A lone arginine stands among glutamates on a helix of the target, a DUF424 domain-containing protein from Candidatus Micrarchaeota. The binder facing it is an antibody Fv. Every structure and binding effect here is a computed prediction and may be mistaken.

Target sequence: MLLMKIFKKKNEKIVAVCDAELIGKVLREGELVLNLEKYADFYNGEQADEESVERELLTATSINLVGDKATGIAKRMKLVRDSDIKRIQKVPHVQVYRI

Starting design: VH: QVQLQQSGSELVRPGASVKLSCKASGYTATYDYAHWVKQRPGQGLEWIGTIDLNNRATYYDEKFKNKATLTVDTSSSTAFMQLSSLTSEDSAVYFCTRLMVDSENRRLYMYWGQGTLVTVSA VL: QAVVTQESALTTSPGETVTLTCRSSTGADLSRYIVNWVQEKPDHFFTGLIGDTNNRMPGVPARFSGSLIGHKAALTITGAQTEDESVYFCALQRVRSLVFGGGTKLTVL

Predicted starting complex, target first:
Amino acid sequence: MLLMKIFKKKNEKIVAVCDAELIGKVLREGELVLNLEKYADFYNGEQADEESVERELLTATSINLVGDKATGIAKRMKLVRDSDIKRIQKVPHVQVYRI
Amino acid sequence: QVQLQQSGSELVRPGASVKLSCKASGYTATYDYAHWVKQRPGQGLEWIGTIDLNNRATYYDEKFKNKATLTVDTSSSTAFMQLSSLTSEDSAVYFCTRLMVDSENRRLYMYWGQGTLVTVSA
Amino acid sequence: QAVVTQESALTTSPGETVTLTCRSSTGADLSRYIVNWVQEKPDHFFTGLIGDTNNRMPGVPARFSGSLIGHKAALTITGAQTEDESVYFCALQRVRSLVFGGGTKLTVL
Repeated sequence: MLLMKIFKKKNEKIVAVCDAELIGKVLREGELVLNLEKYADFYNGEQADEESVERELLTATSINLVGDKATGIAKRMKLVRDSDIKRIQKVPHVQVYRI
Repeated sequence: QVQLQQSGSELVRPGASVKLSCKASGYTATYDYAHWVKQRPGQGLEWIGTIDLNNRATYYDEKFKNKATLTVDTSSSTAFMQLSSLTSEDSAVYFCTRLMVDSENRRLYMYWGQGTLVTVSA
Repeated sequence: QAVVTQESALTTSPGETVTLTCRSSTGADLSRYIVNWVQEKPDHFFTGLIGDTNNRMPGVPARFSGSLIGHKAALTITGAQTEDESVYFCALQRVRSLVFGGGTKLTVL
């Protein structure tokens, strides 16, 4: 299950997508921290299926994706490359501005 | 300006196959999806299937799954539909419509081809 | 498998404002769809009017506007003209599927 939140301002569309099971987790690896508890509101949007996520990513200007399902959609769309994906505790995340 | 050019009319016999084409020009898109649509006389529009020109994935309506085969030549921005085992029920006008995401403004545009008449006659 | 419902026919007069509607038979939230509007003119000539909900296609007159009102999509013609007499289809589109309405025959008298 995926959660999707969309932020629009003027000429910007930010699409944030998170695998739902990751909400509320704090991921740490060395000095790197991905705090999905503190930043839950950024990701805790509407339930979305993969097709709905794909639809919104088509027109996004910036993306922020966390989890295997969320990042996998963007890879299949060729929106991101493997080099764009960072991992903390094996959880992939992508943050790309002005794509 | 975007132009979709579909291939010419076909007159074919029952049991034959036909391959229709849909070439897009005048556009630079980040995503391009070709939908194929059937219109029989006096009837509405039926979606046949979709091919994603970016990754070549195909999606079919269930009733056309064994009738239509969608392919693409990405270098020429041309989508193809092969219809097999033709019967009189396949006589129709077939439209190509393209959902495109403009590379500059990121908006969704939907363009229509002129249609291709297929007549299946014994 | 949703059925897309449109008015079968509407009549208006030159200069009047007319609104065509489009909805899913299941009452689905249409904000999840790419909602297209397309005009069919004689000889199977289809012209896209609205590419996504309210995004007017290039070259389409400004009197055509799209909107989403509740769980219904709408095409509004502000100041209808005699050449607007046509059949208008809406389509509910997901990335991987497309479902058309039955079309609305608009008469302008």

Numbering runs sequentially along each chain, not by an antibody scheme. The arginine is target R55, with acidic D49, E50, E51 and E54 before it and hydrophobic L58 a turn beyond. Each design is compared with its parent, the best design so far.

## Design 1

Q: What does heavy-chain Y31P+L108W do?

A: Predicted binding is reduced. In the parent, Y31 rests against target L58 and M77 and hydrogen-bonds to the M77 backbone, while L108 touches target T59. The mutant cannot be placed reliably. Proline loses the ring's reach and tryptophan may crowd T59, so either could be responsible.

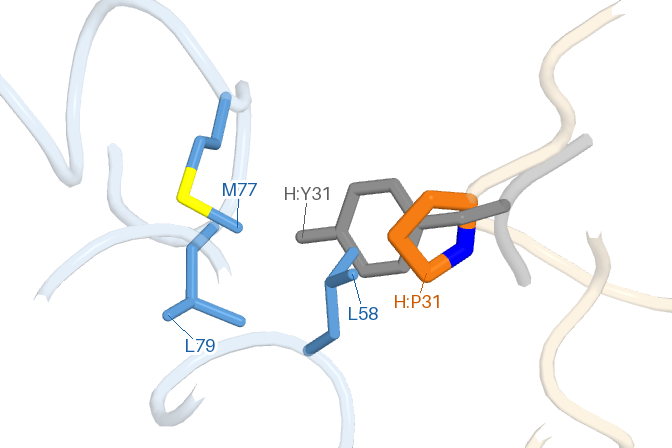
Heavy-chain Y31P, overlaid on the parent's pose near target L58, M77 and L79, with the old side chain gray, the new orange and the target blue. Throughout, dashed lines are the polar contacts of just the one model drawn; a bond that most other predictions lack is treated as absent in the text.

## Design 2

Q: How does light-chain R94G+L98M fare?

A: It scores below the parent. R94, in CDR-L3, forms a salt bridge with target D49, lies against E51 and hydrogen-bonds to S52, whereas light-chain L98 has no lasting target contact. No dependable pose emerges, and the lost arginine is the likelier cause.

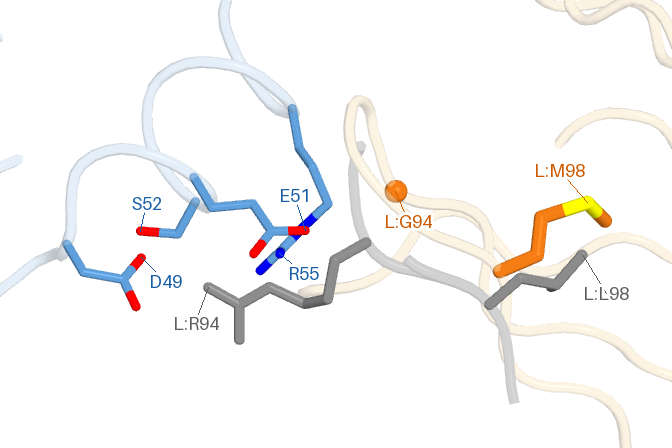
Light-chain R94G+L98M beside target D49, E51, S52 and R55.

## Design 3

Q: And light-chain R94G alone?

A: Computed binding goes down. The pose is again uncertain, so this mutation is enough without L98M. Glycine offers no charge to the target's acidic patch and may also loosen the loop.

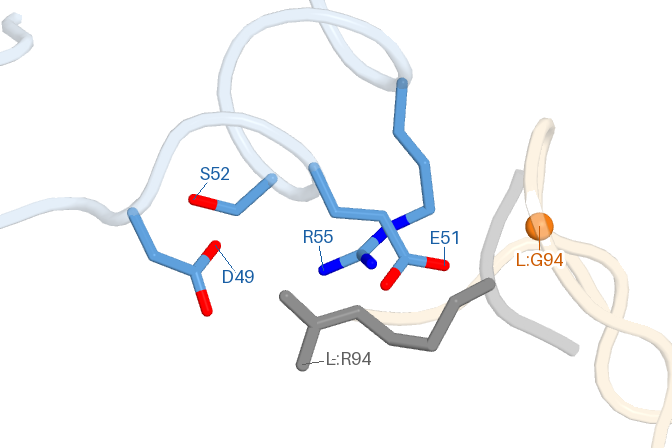
Light-chain R94G beside target D49, E51, S52 and R55.

## Design 4

Q: What about light-chain R94S?

A: The mutation is predicted to be deleterious, and the complex is not confidently modelled. Serine can hydrogen-bond but is short and neutral, which suggests that arginine's reach and charge toward target D49 matter more than glycine's flexibility.

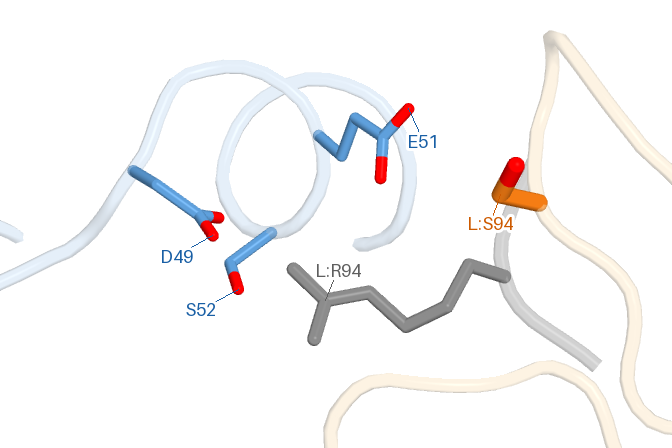
Light-chain R94S beside target D49, E51 and S52.

## Design 5

Q: What happens with heavy-chain Y31H+N54D?

A: Predicted binding is essentially unchanged, and the parent stays. H31 keeps a ring against target L58 and trades M77 for L79. D54 retains a backbone hydrogen bond to target K78, but both positions lose their bonds to the M77 backbone. Heavy-chain Y33 also loses its hydrogen bond to target E54, while heavy-chain D52 no longer sits near that like charge. Losses and relief may cancel.

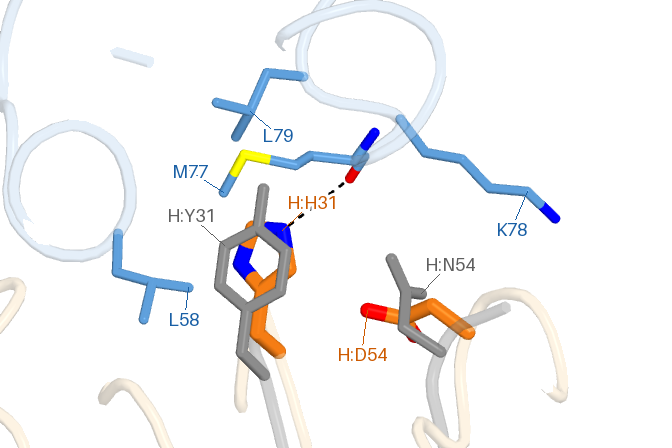
Heavy-chain Y31H+N54D with target L58, M77, K78 and L79.

## Design 6

Q: Does light-chain D29S make a difference?

A: Predicted binding is improved, and this becomes the parent. Neither residue at this CDR-L1 position touches the target steadily, so contacts do not explain the gain. Shedding a negative charge may suit an acidic site.

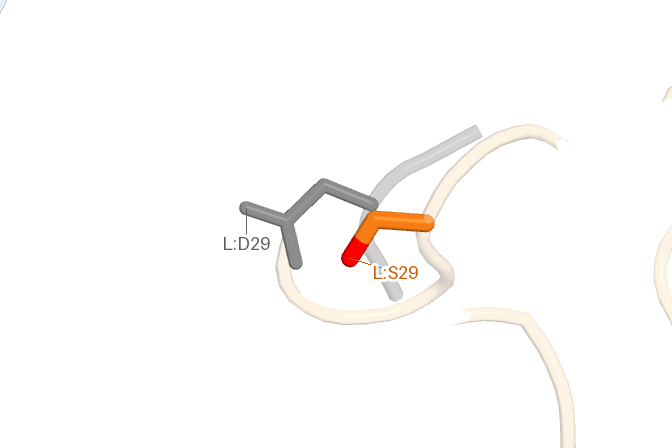
Light-chain D29S, with no target residue close enough to draw.

## Design 7

Q: What comes of heavy-chain R106F + light-chain R94G?

A: Computed binding goes down sharply. R106, in CDR-H3, hydrogen-bonds to the backbone of target A60 and I99 and touches T61, while R94 now pairs with both target D49 and E51. Neither replacement side chain can make those polar contacts, and no trustworthy pose remains. R94G was already costly alone, so R106F's share is unknown.

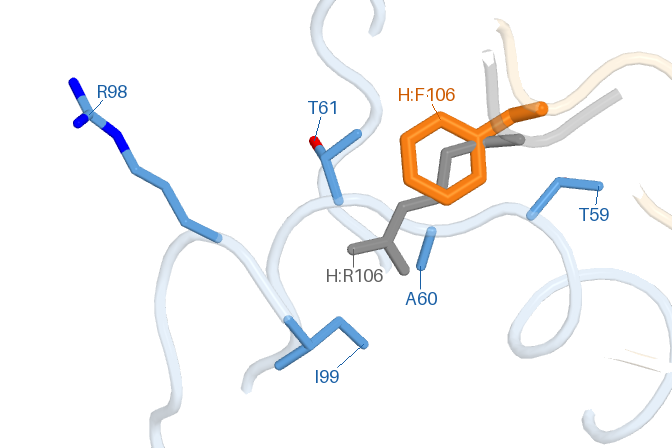
Heavy-chain R106F, overlaid on the parent's pose near target A60, T61 and I99.

## Design 8

Q: How about heavy-chain N105D + light-chain V95P?

A: The pair is predicted to be advantageous, and both mutations are carried forward. V95 lies against target E54 and R55, with a backbone hydrogen bond to E51. Proline gives up that bond but nestles against all three, perhaps stiffening CDR-L3 in a useful shape. Position 105 makes no stable contact either way, though an indirect contribution remains possible.

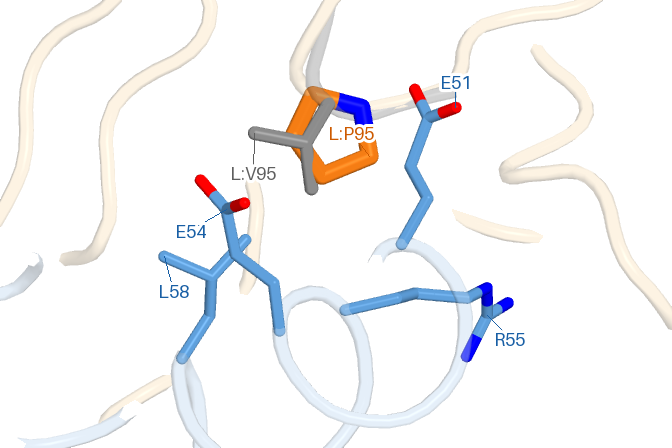
Light-chain V95P with target E51, E54, R55 and L58.

## Design 9

Q: Where does heavy-chain Y33N + light-chain P95Y land?

A: It scores far below the parent, with no reliable pose. Heavy-chain Y33 hydrogen-bonds to target E54 while leaning on L58, and asparagine is probably too short to do both. Tyrosine at 95 may also overfill proline's place against the target helix.

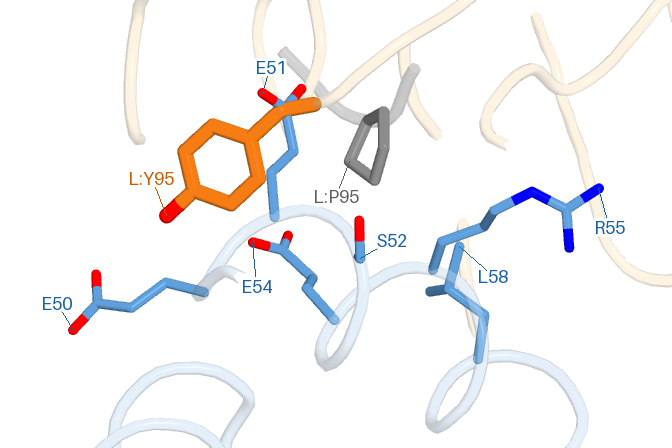
Light-chain P95Y, overlaid on the parent's pose near target E51, E54, R55 and L58.

## Design 10

Q: What is the effect of heavy-chain Y31R+D52T?

A: Predicted binding is greatly reduced. Threonine removes a negative charge near target E54, but arginine puts a charge where Y31 covers hydrophobic target L58 and M77. That mismatch is plausibly the problem, though the pose is uncertain and neither mutation is tested alone.

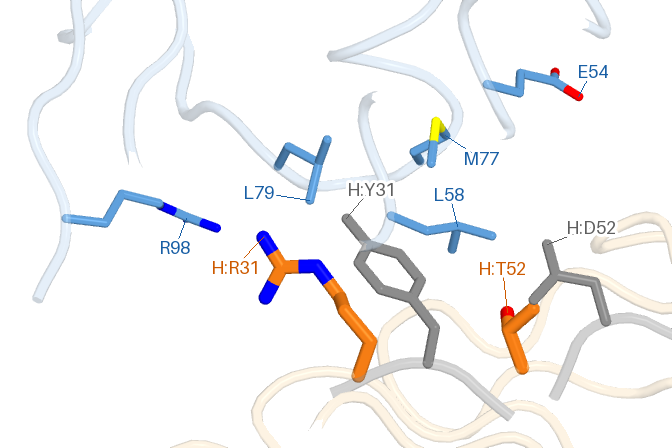
Heavy-chain Y31R+D52T with target E54, L58 and M77.

## Design 11

Q: What follows from heavy-chain D52V + light-chain Y33F?

A: This design scores above the parent and replaces it. V52 makes no steady contact, but the like-charge pairing with target E54 is gone. F33 keeps tyrosine's backbone hydrogen bond to target R55, which needs no hydroxyl.

Heavy-chain Y31 now reaches target L79, heavy-chain N55 meets K78, and light-chain P95 meets L58. Heavy-chain N54 loses its hydrogen bonds, and light-chain R96 no longer sits near positive target R76. Less repulsion and closer packing could explain the gain, which belongs to the pair.

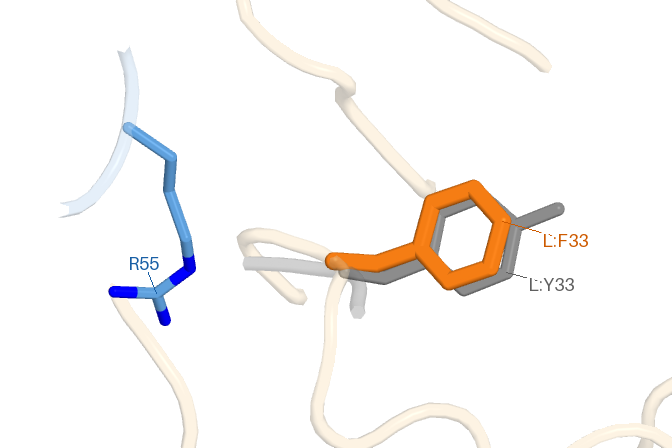
Light-chain Y33F beside target R55.

## Design 12

Q: How does heavy-chain V101T + light-chain F33I turn out?

A: The pair is predicted to be severely damaging, and its placement is unresolved. V101 touches target L58, where threonine would bring a hydroxyl to a greasy surface. F33 bonds to target R55 through its backbone, which branched isoleucine might shift. Either could contribute.

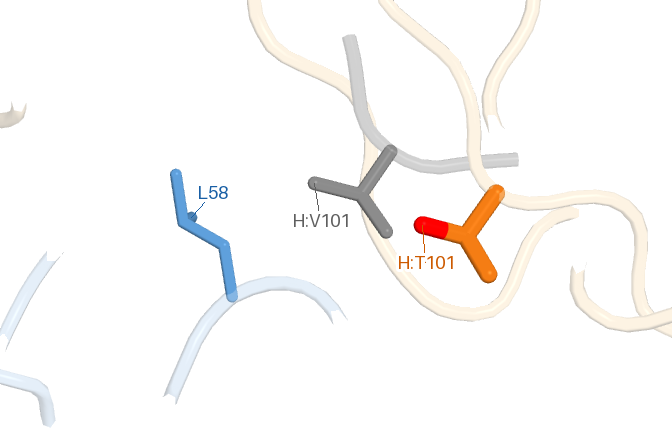
Heavy-chain V101T beside target L58.

## Design 13

Q: What about heavy-chain L108F + light-chain P95R?

A: Computed binding goes down steeply, despite new contacts. F108 adds target L58 to T59. R95 forms salt bridges with target E50 and E54, and light-chain R32 gains them with D49 and E51.

However, proline's packing on target R55 and L58 disappears, along with heavy-chain Y33's bond to E54 and light-chain R94's bridge to D49. The extra salt bridges seem not to repay the disturbed fit.

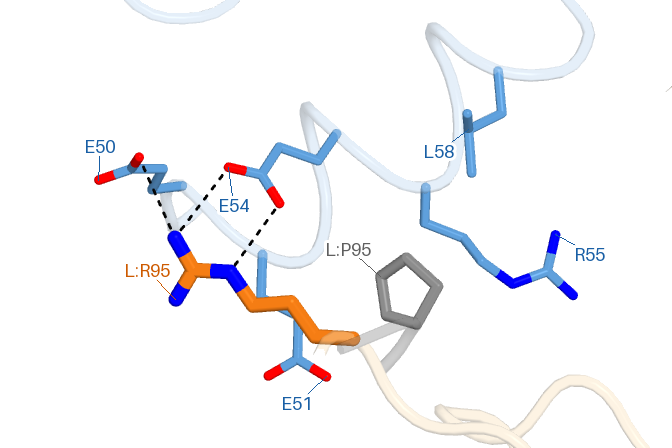
Light-chain P95R with target E50, E51, E54, R55 and L58.

## Design 14

Q: What does heavy-chain R106Y + light-chain R96N bring?

A: Predicted binding is much reduced, and no convincing pose is found. R96 lies along target E50, E51 and E54, forming salt bridges with E50 and E54 that neutral asparagine cannot replace. Tyrosine is also unlikely to reproduce R106's bonds to the backbone of target A60 and I99. The two costs cannot be separated.

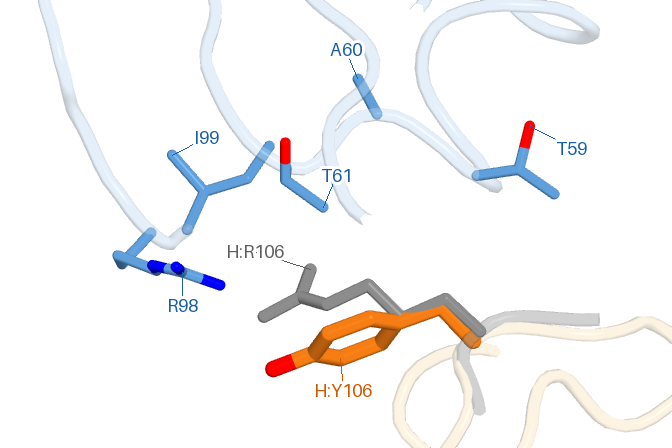
Heavy-chain R106Y, overlaid on the parent's pose near target A60, T61 and I99.

## Design 15

Q: How does heavy-chain N55G + light-chain I34F compare?

A: It scores far below the parent. Glycine loses N55's hydrogen bond to the target R76 backbone and only grazes K78. F34 extends from target R55 to L58, and light-chain R94 gains a bond to S52. Yet light-chain P95 leaves L58, and light-chain R96 stops packing against E50 and E54. The larger ring may displace CDR-L3, compounding the lost bond.

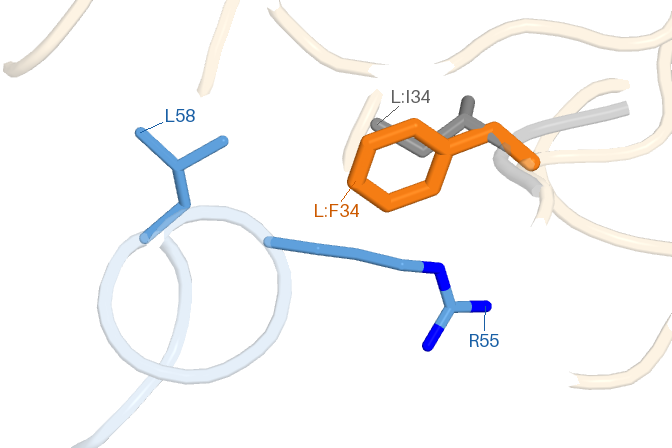
Light-chain I34F with target R55 and L58.

## Design 16

Q: What happens with light-chain R32F+R94S?

A: The pair is predicted to be strongly deleterious. Position 32 only brushes the target before and after. S94 hydrogen-bonds to target E51, in place of salt bridges to D49 and E51. Heavy-chain Y33 loses its bond to target E54, light-chain P95 leaves L58, and light-chain R96 packs less. Removing two positive charges beside an acidic patch probably explains much of this.

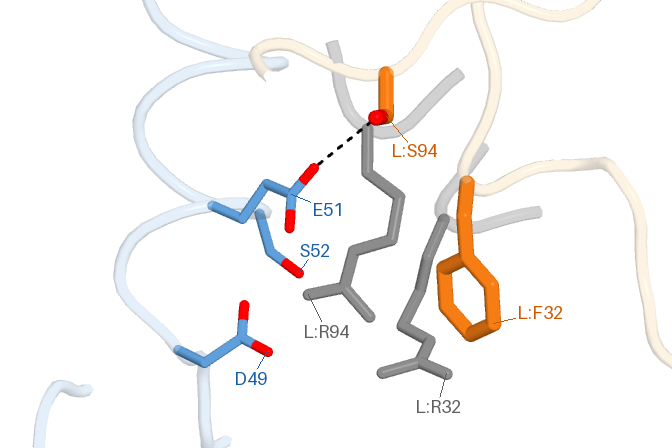
Light-chain R32F+R94S with target D49, E51 and S52.

## What the target wants

The best is design 11, carrying heavy-chain D52V+N105D and light-chain D29S+Y33F+V95P. It scores far above the start, with a confidently modelled interface.

Final design: VH: QVQLQQSGSELVRPGASVKLSCKASGYTATYDYAHWVKQRPGQGLEWIGTIVLNNRATYYDEKFKNKATLTVDTSSSTAFMQLSSLTSEDSAVYFCTRLMVDSEDRRLYMYWGQGTLVTVSA VL: QAVVTQESALTTSPGETVTLTCRSSTGASLSRFIVNWVQEKPDHFFTGLIGDTNNRMPGVPARFSGSLIGHKAALTITGAQTEDESVYFCALQRPRSLVFGGGTKLTVL

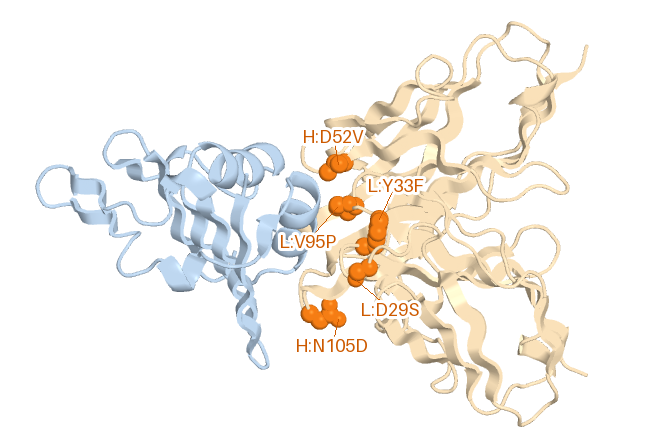
The final complex, with the target pale blue, the binder pale orange and side chains that differ from the start as orange spheres.

The predictions favor long, positive side chains at light-chain 94 and 96, facing target D49, E50, E51 and E54. The case for R94 is clearest, since it is tested alone. Between them, compact P95 fits the helix. Target R55 is held by light-chain D52's salt bridge, I34's packing and F33's backbone.

Around target L58, the models favor hydrophobic cover from heavy-chain Y31, Y33 and V101, with L108 on neighboring T59. Histidine at 31 is tolerated alongside N54D. Heavy-chain N55 and R106 supply hydrogen-bond donors to the target backbone. These preferences rest on paired mutations and are less certain.

The predictions argue against shortening the contacting arginines, putting bulk at light-chain 95 or 34, and keeping acids at heavy-chain 52 or light-chain 29. In these models, new contacts are a poor bargain when they dislodge established ones.